The starting design is an 83-residue, three-helix minibinder that lays its first two helices against large ribosomal subunit protein bL12 from Shewanella halifaxensis.

Target sequence: MSITKDQILEALAAMSVMEVVELIEAMEEKFGVSAAAAVVSGGGEAAAAEEKTEFDVILTSHGANKVAVIKALRGATGLGLKEAKTMAESSPIAVKEAISKEEADALKADLEAAGAEVEIK

Starting binder sequence: SHETPAEEAEYRRLGAELIYLMKRAAFHIMKLQAQGKDSKKFEAALKSIVASVYLAMMNLDIDGLKEQKKRVKELIKEILAAQ

Co-folded model of the target and the binder:
Amino acid sequence: MSITKDQILEALAAMSVMEVVELIEAMEEKFGVSAAAAVVSGGGEAAAAEEKTEFDVILTSHGANKVAVIKALRGATGLGLKEAKTMAESSPIAVKEAISKEEADALKADLEAAGAEVEIK
Amino acid sequence: SHETPAEEAEYRRLGAELIYLMKRAAFHIMKLQAQGKDSKKFEAALKSIVASVYLAMMNLDIDGLKEQKKRVKELIKEILAAQ
């Protein structure tokens, strides 16, 4: 008998959200799926909407200066140091979502000035 | 292994999407926590989704993955509305 949903939920109940991120990344490795492919393909589906009013800012790489990018992420997201470090190391990942084009352009510029590679979707 | 190449491709696409979406939800929850806002219901919802995705991936359950994709997208919208 394989593991049940209740056993998984019991293990998860004691986890912090940071520990849940670690589990999700272990699942990525275990099941041979890549979040990077989903980000590149835009979810793997043809875009239906022509005129976007909301945008997502994706950190694709922290680049060579991870410390500077972590500082910029803290400012942009309000996350603590540990959480911002985890975000930088979890790239590709959305930094902010469902924001205006103007806000997305500004955030991209700030992160790129810190040395990050950034994409707006 | 998967039944057909088309089913295997769909499984990998849905799985990759779900990994990304679940991480997005987690970071949004951590942003609420950093703001001192109550995040307990969102944490519980995320944990339920993660458990269901884990089992769906183990069982090659494409329909289960599709259901969880809807759940996590809805969760992200709710978290964003709560700031």

Binder helix 2 covers a hydrophobic surface that includes the target's Ile8, Leu12, Met27 and Phe31. Helix 1 spans two regions of the target, one around Ile24 and the other around Ile93 and Glu97. All structures and binding effects described here are computed rather than measured, and may be mistaken.

## Variant 1: positions 12 and 22

In binder helix 1, the mutations are arginine 12 to serine and methionine 22 to isoleucine. The arginine hydrogen-bonds to the backbone of target Gly32, and the methionine rests on target Ile24.

Predicted affinity is essentially unchanged, so the starting design remains the current lead. Ile22 keeps the hydrophobic contact while Ser12 loses the hydrogen bond, suggesting that this bond is dispensable here.

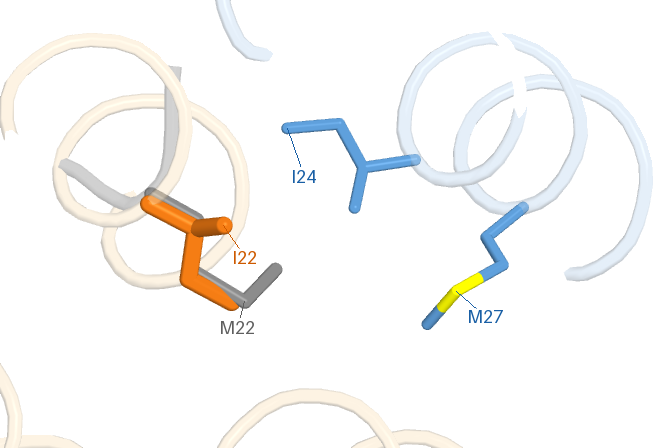
Methionine 22 to isoleucine beside target Ile24 and Met27, with the old side chain gray, the new one orange and target residues blue. Each close-up shows one of several predicted models, with close polar atoms joined by dashes; some don't hold up in repeat predictions, and the text doesn't count them.

## Variant 2: positions 20, 50 and 57

This variant changes tyrosine 20 to methionine, valine 50 to tyrosine and methionine 57 to valine. On the target, the original residues touch Val39 and Ile93; Leu12, Ile24 and Met27; and Phe31, respectively.

The calculation disfavors the set. Tyr50 additionally reaches target Ile8 and Leu23, but Met20 loses target Ile93. That loss, or crowding by the new ring, may outweigh the added contact.

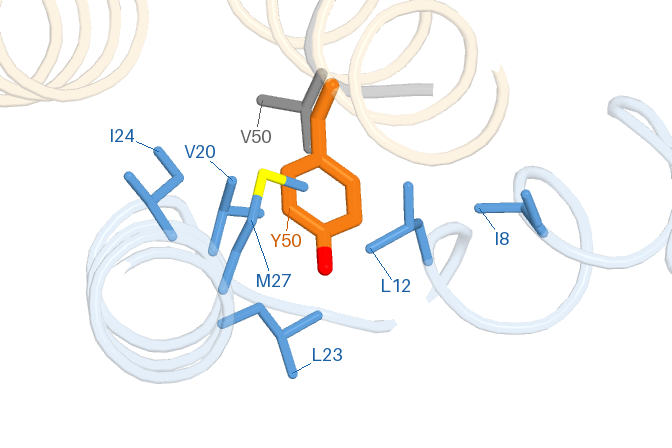
Valine 50 to tyrosine among target Ile8, Leu12, Leu23, Ile24 and Met27.

## Variant 3: positions 28, 30 and 80

Histidine 28 to asparagine and methionine 30 to leucine, in helix 1, accompany leucine 80 to arginine in helix 3. His28 hydrogen-bonds to target Glu97, which Leu80 only grazes, while Met30 lies against target Val17, Met18 and Glu83.

The mutations are predicted to strengthen binding, and all enter the current lead. Asn28 keeps the hydrogen bond, Leu30 keeps the packing, and Arg80 adds a salt bridge to Glu97. This charge pairing is a plausible cause, though it is not tested alone.

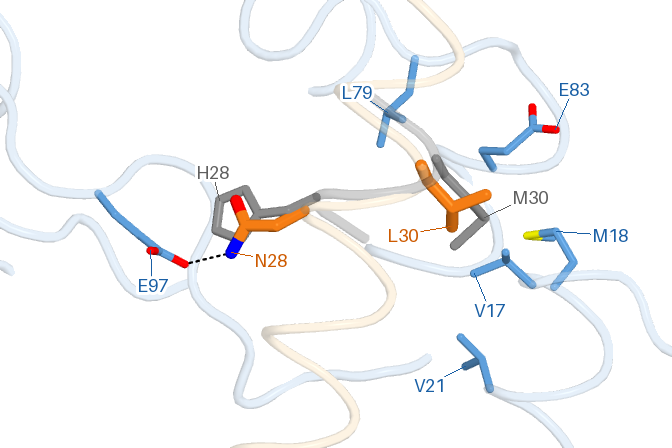
Methionine 30 to leucine and histidine 28 to asparagine, with target Val17, Met18, Glu83 and Glu97.

## Variant 4: positions 44 and 52

Helix 2 receives alanine 44 to serine and serine 52 to asparagine. Ala44 has no stable partner, and Ser52 hydrogen-bonds to target Lys5.

The pair is predicted to be tolerated without benefit and is not kept. Asn52 makes an equivalent bond and Ser44 stays unengaged, which probably explains the neutrality.

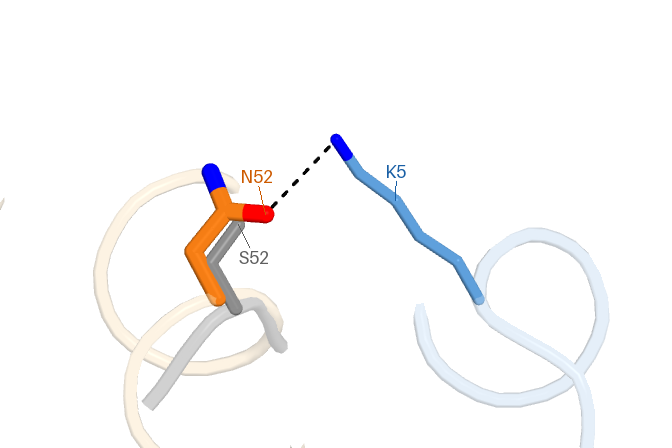
Serine 52 to asparagine beside target Lys5.

## Variant 5: positions 19, 33 and 80

The mutations are isoleucine 19 to arginine, glutamine 33 to valine and arginine 80 to asparagine. Ile19 nestles among target Ile24, Met27, Glu28 and Val33; Gln33 brushes target Val17; Arg80 pairs with target Glu97.

Predicted affinity is lower. Arg19 forms salt bridges with target Glu25 and Glu28 but gives up Met27 and Val33, and Asn80 offers Glu97 only a hydrogen bond. The new charge pairs apparently fail to repay these losses.

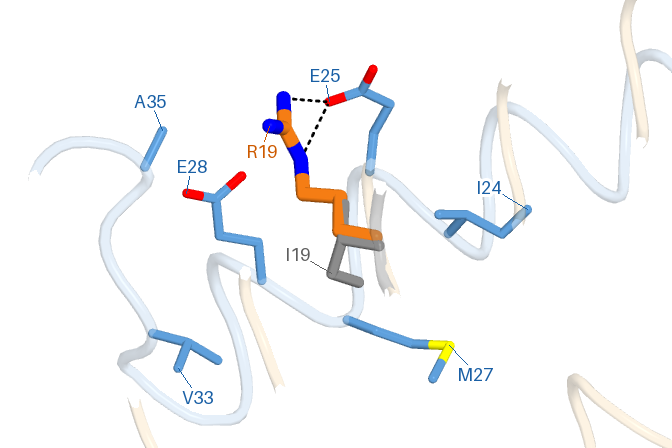
Isoleucine 19 to arginine near target Ile24, Glu25, Met27, Glu28 and Val33.

## Variant 6: positions 46 and 48

Leucine 46 to valine and serine 48 to aspartate both alter helix 2. The leucine contacts target Val20, while the serine skims target Lys5 and Leu9.

The calculation slightly favors this variant, which becomes the current lead. Asp48 forms a salt bridge with Lys5, perhaps more than offsetting the shorter Val46's loss of contact.

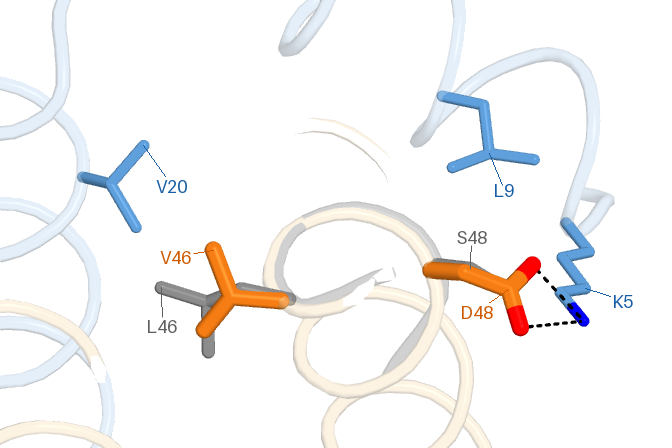
Serine 48 to aspartate and leucine 46 to valine, with target Lys5, Leu9 and Val20.

## Variant 7: positions 41, 44 and 52

Lysine 41 to alanine joins alanine 44 to serine and serine 52 to asparagine. Of the original residues, only Ser52 steadily engages the target, at Lys5.

The combination is predicted to weaken binding slightly. Asn52 retains the hydrogen bond and the other two remain unengaged, so contacts at these sites offer no explanation.

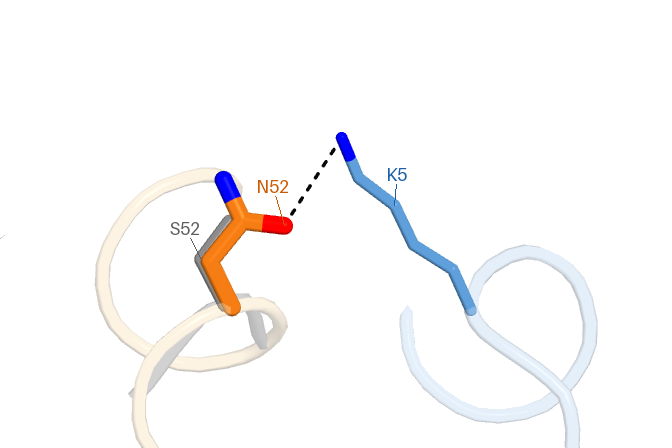
Serine 52 to asparagine next to target Lys5.

## Variant 8: positions 19, 20 and 47

Here the mutations are isoleucine 19 to phenylalanine, tyrosine 20 to phenylalanine and lysine 47 to tyrosine. Ile19 covers the patch around target Met27, Tyr20 touches target Val39, Pro92 and Ile93, and Lys47 bonds to the target backbone at Leu12, Ala13 and Met15.

Predicted affinity holds level, and the current lead stays. Both phenylalanines preserve the earlier contacts, and Tyr47 bonds to the backbone of target Met15 and Val17. Each replacement seems able to do its predecessor's job.

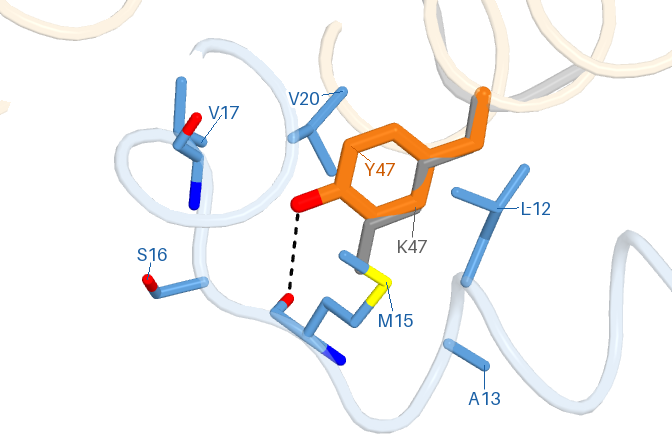
Lysine 47 to tyrosine beside target Leu12, Ala13, Met15, Val17 and Val20.

## Variant 9: positions 9, 11 and 52

Alanine 9 to lysine and tyrosine 11 to arginine, early in helix 1, come with serine 52 to asparagine. Ala9 has no lasting contact, Tyr11 grazes target Phe31, and Ser52 bonds to target Lys5.

The set is predicted to improve binding and is carried forward. Asn52 keeps its bond, but neither Lys9 nor Arg11 settles on the target. Direct contacts leave the gain unexplained, although added positive charge may attract this acidic target from a distance.

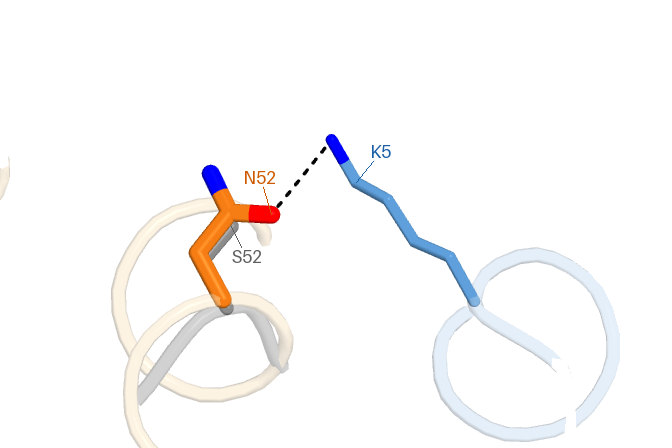
Serine 52 to asparagine, shown with target Lys5.

## Variant 10: positions 20, 48 and 80

This variant combines tyrosine 20 to arginine, aspartate 48 to tyrosine and arginine 80 to lysine. Tyr20 lies on target Val39 and Ile93, while Asp48 and Arg80 pair with target Lys5 and Glu97, respectively.

Predicted affinity is far lower. Arg20 finds no stable partner, Tyr48 leans on target Leu9, and Lys80 scarcely reaches Glu97. Losing aromatic packing and both salt bridges together is the likely cost.

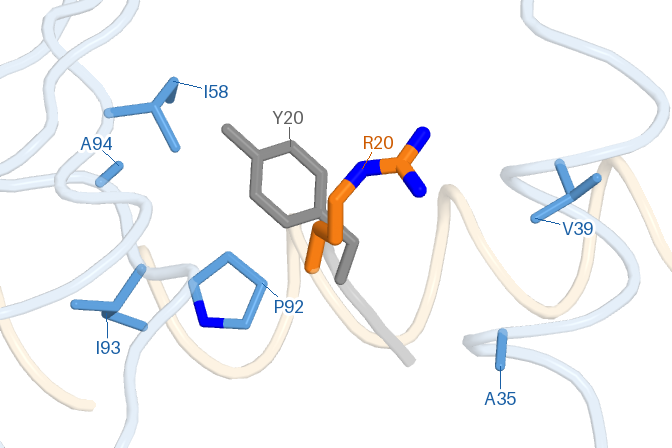
Tyrosine 20 to arginine near target Val39, Pro92 and Ile93.

## Variant 11: positions 30 and 80

Leucine 30 to methionine is paired with arginine 80 to lysine. The leucine touches target Val17, Met18 and Glu83, and the arginine bridges to target Glu97.

These mutations are predicted to impair binding. Both new residues keep the same partners, so the cause may lie in finer details of shape or flexibility.

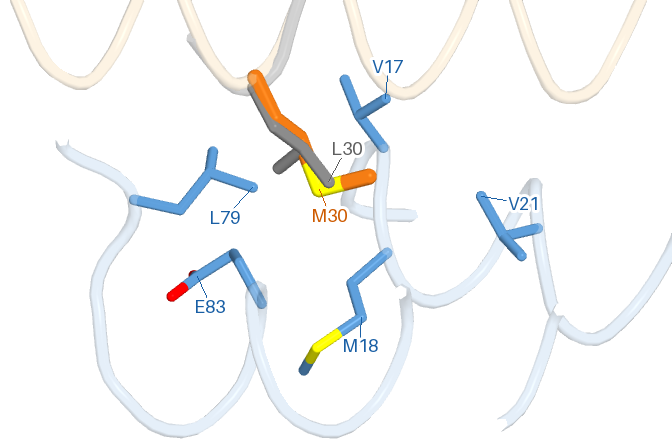
Leucine 30 to methionine among target Val17, Met18 and Glu83.

## Variant 12: positions 20, 46 and 80

The mutations are tyrosine 20 to leucine, valine 46 to leucine and arginine 80 to lysine. Tyr20 spans target Val39 and Ile93, Val46 is unengaged, and Arg80 pairs with target Glu97.

The calculation strongly disfavors this variant. Leu46 regains target Val20 and Lys80 keeps the salt bridge, but Leu20 misses Ile93. Removing the ring may contribute, though the contacts hardly explain so large a drop.

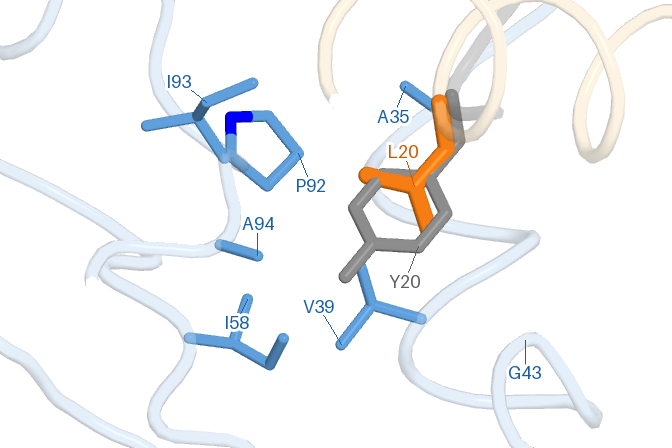
Tyrosine 20 to leucine near target Val39, Pro92 and Ile93.

## Variant 13: positions 24, 30 and 48

Arginine 24 to lysine accompanies leucine 30 to isoleucine and aspartate 48 to tyrosine. On the target, the original residues meet Ala94 and Glu97; Val17, Met18 and Glu83; and Lys5, respectively.

The combination is predicted to be damaging. Lys24 shifts its salt bridge from Glu97 to target Asp56, Ile30 keeps its partners, and Tyr48 trades Lys5 for target Leu9. Disrupted charge pairing may be responsible, along with binder Lys31 slipping off target Thr77 and Leu79.

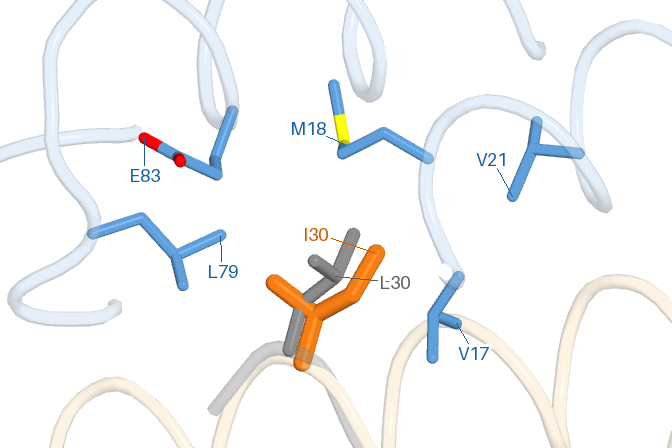
Leucine 30 to isoleucine among target Val17, Met18, Leu79 and Glu83.

## Variant 14: positions 15, 23 and 31

Helix 1 receives glycine 15 to valine, lysine 23 to valine and lysine 31 to methionine. Gly15 brushes target Val33. Lys23 links target Glu25 with the Ser90 backbone, and Lys31 lies along target Thr77 and Leu79 while bonding to the Val95 backbone.

Binding is predicted to weaken greatly, and the binder can no longer be placed reliably on the target. New contacts are therefore unknown. Losing the lysines' polar links could matter, as could putting β-branched valines into a helix.

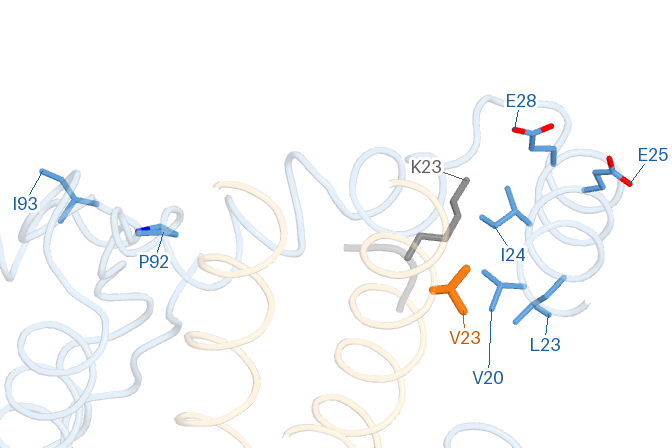
Lysine 23 to valine, with target Ile24, Glu25, Glu28 and Ile93.

## Variant 15: positions 20 and 50

Tyrosine 20 to leucine now comes with valine 50 to isoleucine. The tyrosine contacts target Val39 and Ile93, and the valine sits among target Leu12, Ile24 and Met27.

The pair is disfavored by the calculation. Ile50 keeps those neighbors, whereas Leu20 loses Ile93, and binder Lys23 parts from target Glu25. This fits a preference for a ring at position 20, though extra bulk at 50 may also count.

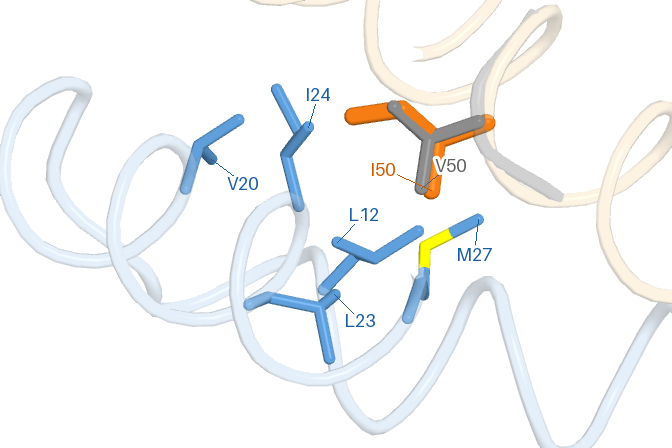
Valine 50 to isoleucine among target Leu12, Ile24 and Met27.

## Variant 16: positions 12, 16 and 30

The mutations are arginine 12 to lysine, alanine 16 to glutamine and leucine 30 to isoleucine. Arg12 bonds to the backbone of target Phe31 and Gly32, Ala16 skims the region around target Ser34, and Leu30 meets target Val17, Met18 and Glu83.

Predicted affinity falls. Gln16 settles against target Val33 and Ser34, but Lys12 loses the backbone bonds. As in variant 13, binder Lys31 leaves target Thr77 and Leu79, hinting that Ile30 disturbs its neighbor.

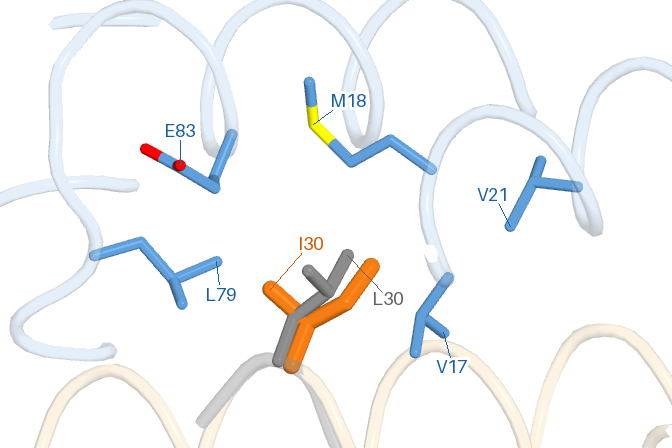
Leucine 30 to isoleucine beside target Val17, Met18, Leu79 and Glu83.

## The resulting design

The best design is variant 9, which also carries the mutations of variants 3 and 6. Its predicted affinity is far higher than the starting design's, and its interface is modelled with confidence.

Final binder sequence: SHETPAEEKERRRLGAELIYLMKRAAFNILKLQAQGKDSKKFEAAVKDIVANVYLAMMNLDIDGLKEQKKRVKELIKEIRAAQ

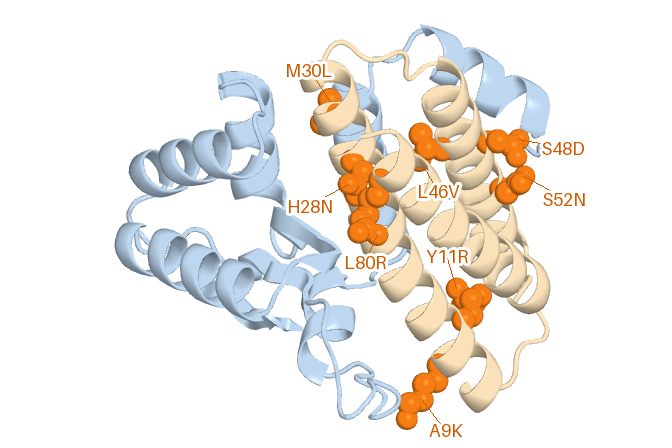
The final complex, with the target pale blue, the binder pale orange and side chains that differ from the start as orange spheres.

The predictions favor a hydrophobic binder face edged with complementary charges. Binder Ile19, Val50, Tyr54 and their neighbors cover the target's N-terminal helices, while binder Phe27 reaches target Met87 and Ile93, although positions 27 and 54 are untested. The preferred binder has an aromatic ring at 20, leucine at 30 and compact valine at 50. Around these, it offers Arg24, Asn28 and Arg80 to target Glu97, Asp48 and a hydrogen-bonding residue at 52 to target Lys5, and lysines at 23 and 31 to the target backbone.

The calculation disfavors variants with a nonaromatic residue at 20, arginine at 19, isoleucine at 30, tyrosine at 48, more bulk at 50, or replacements for Arg80 or the two lysines. Because every variant combines mutations, these preferences for individual positions remain inferences.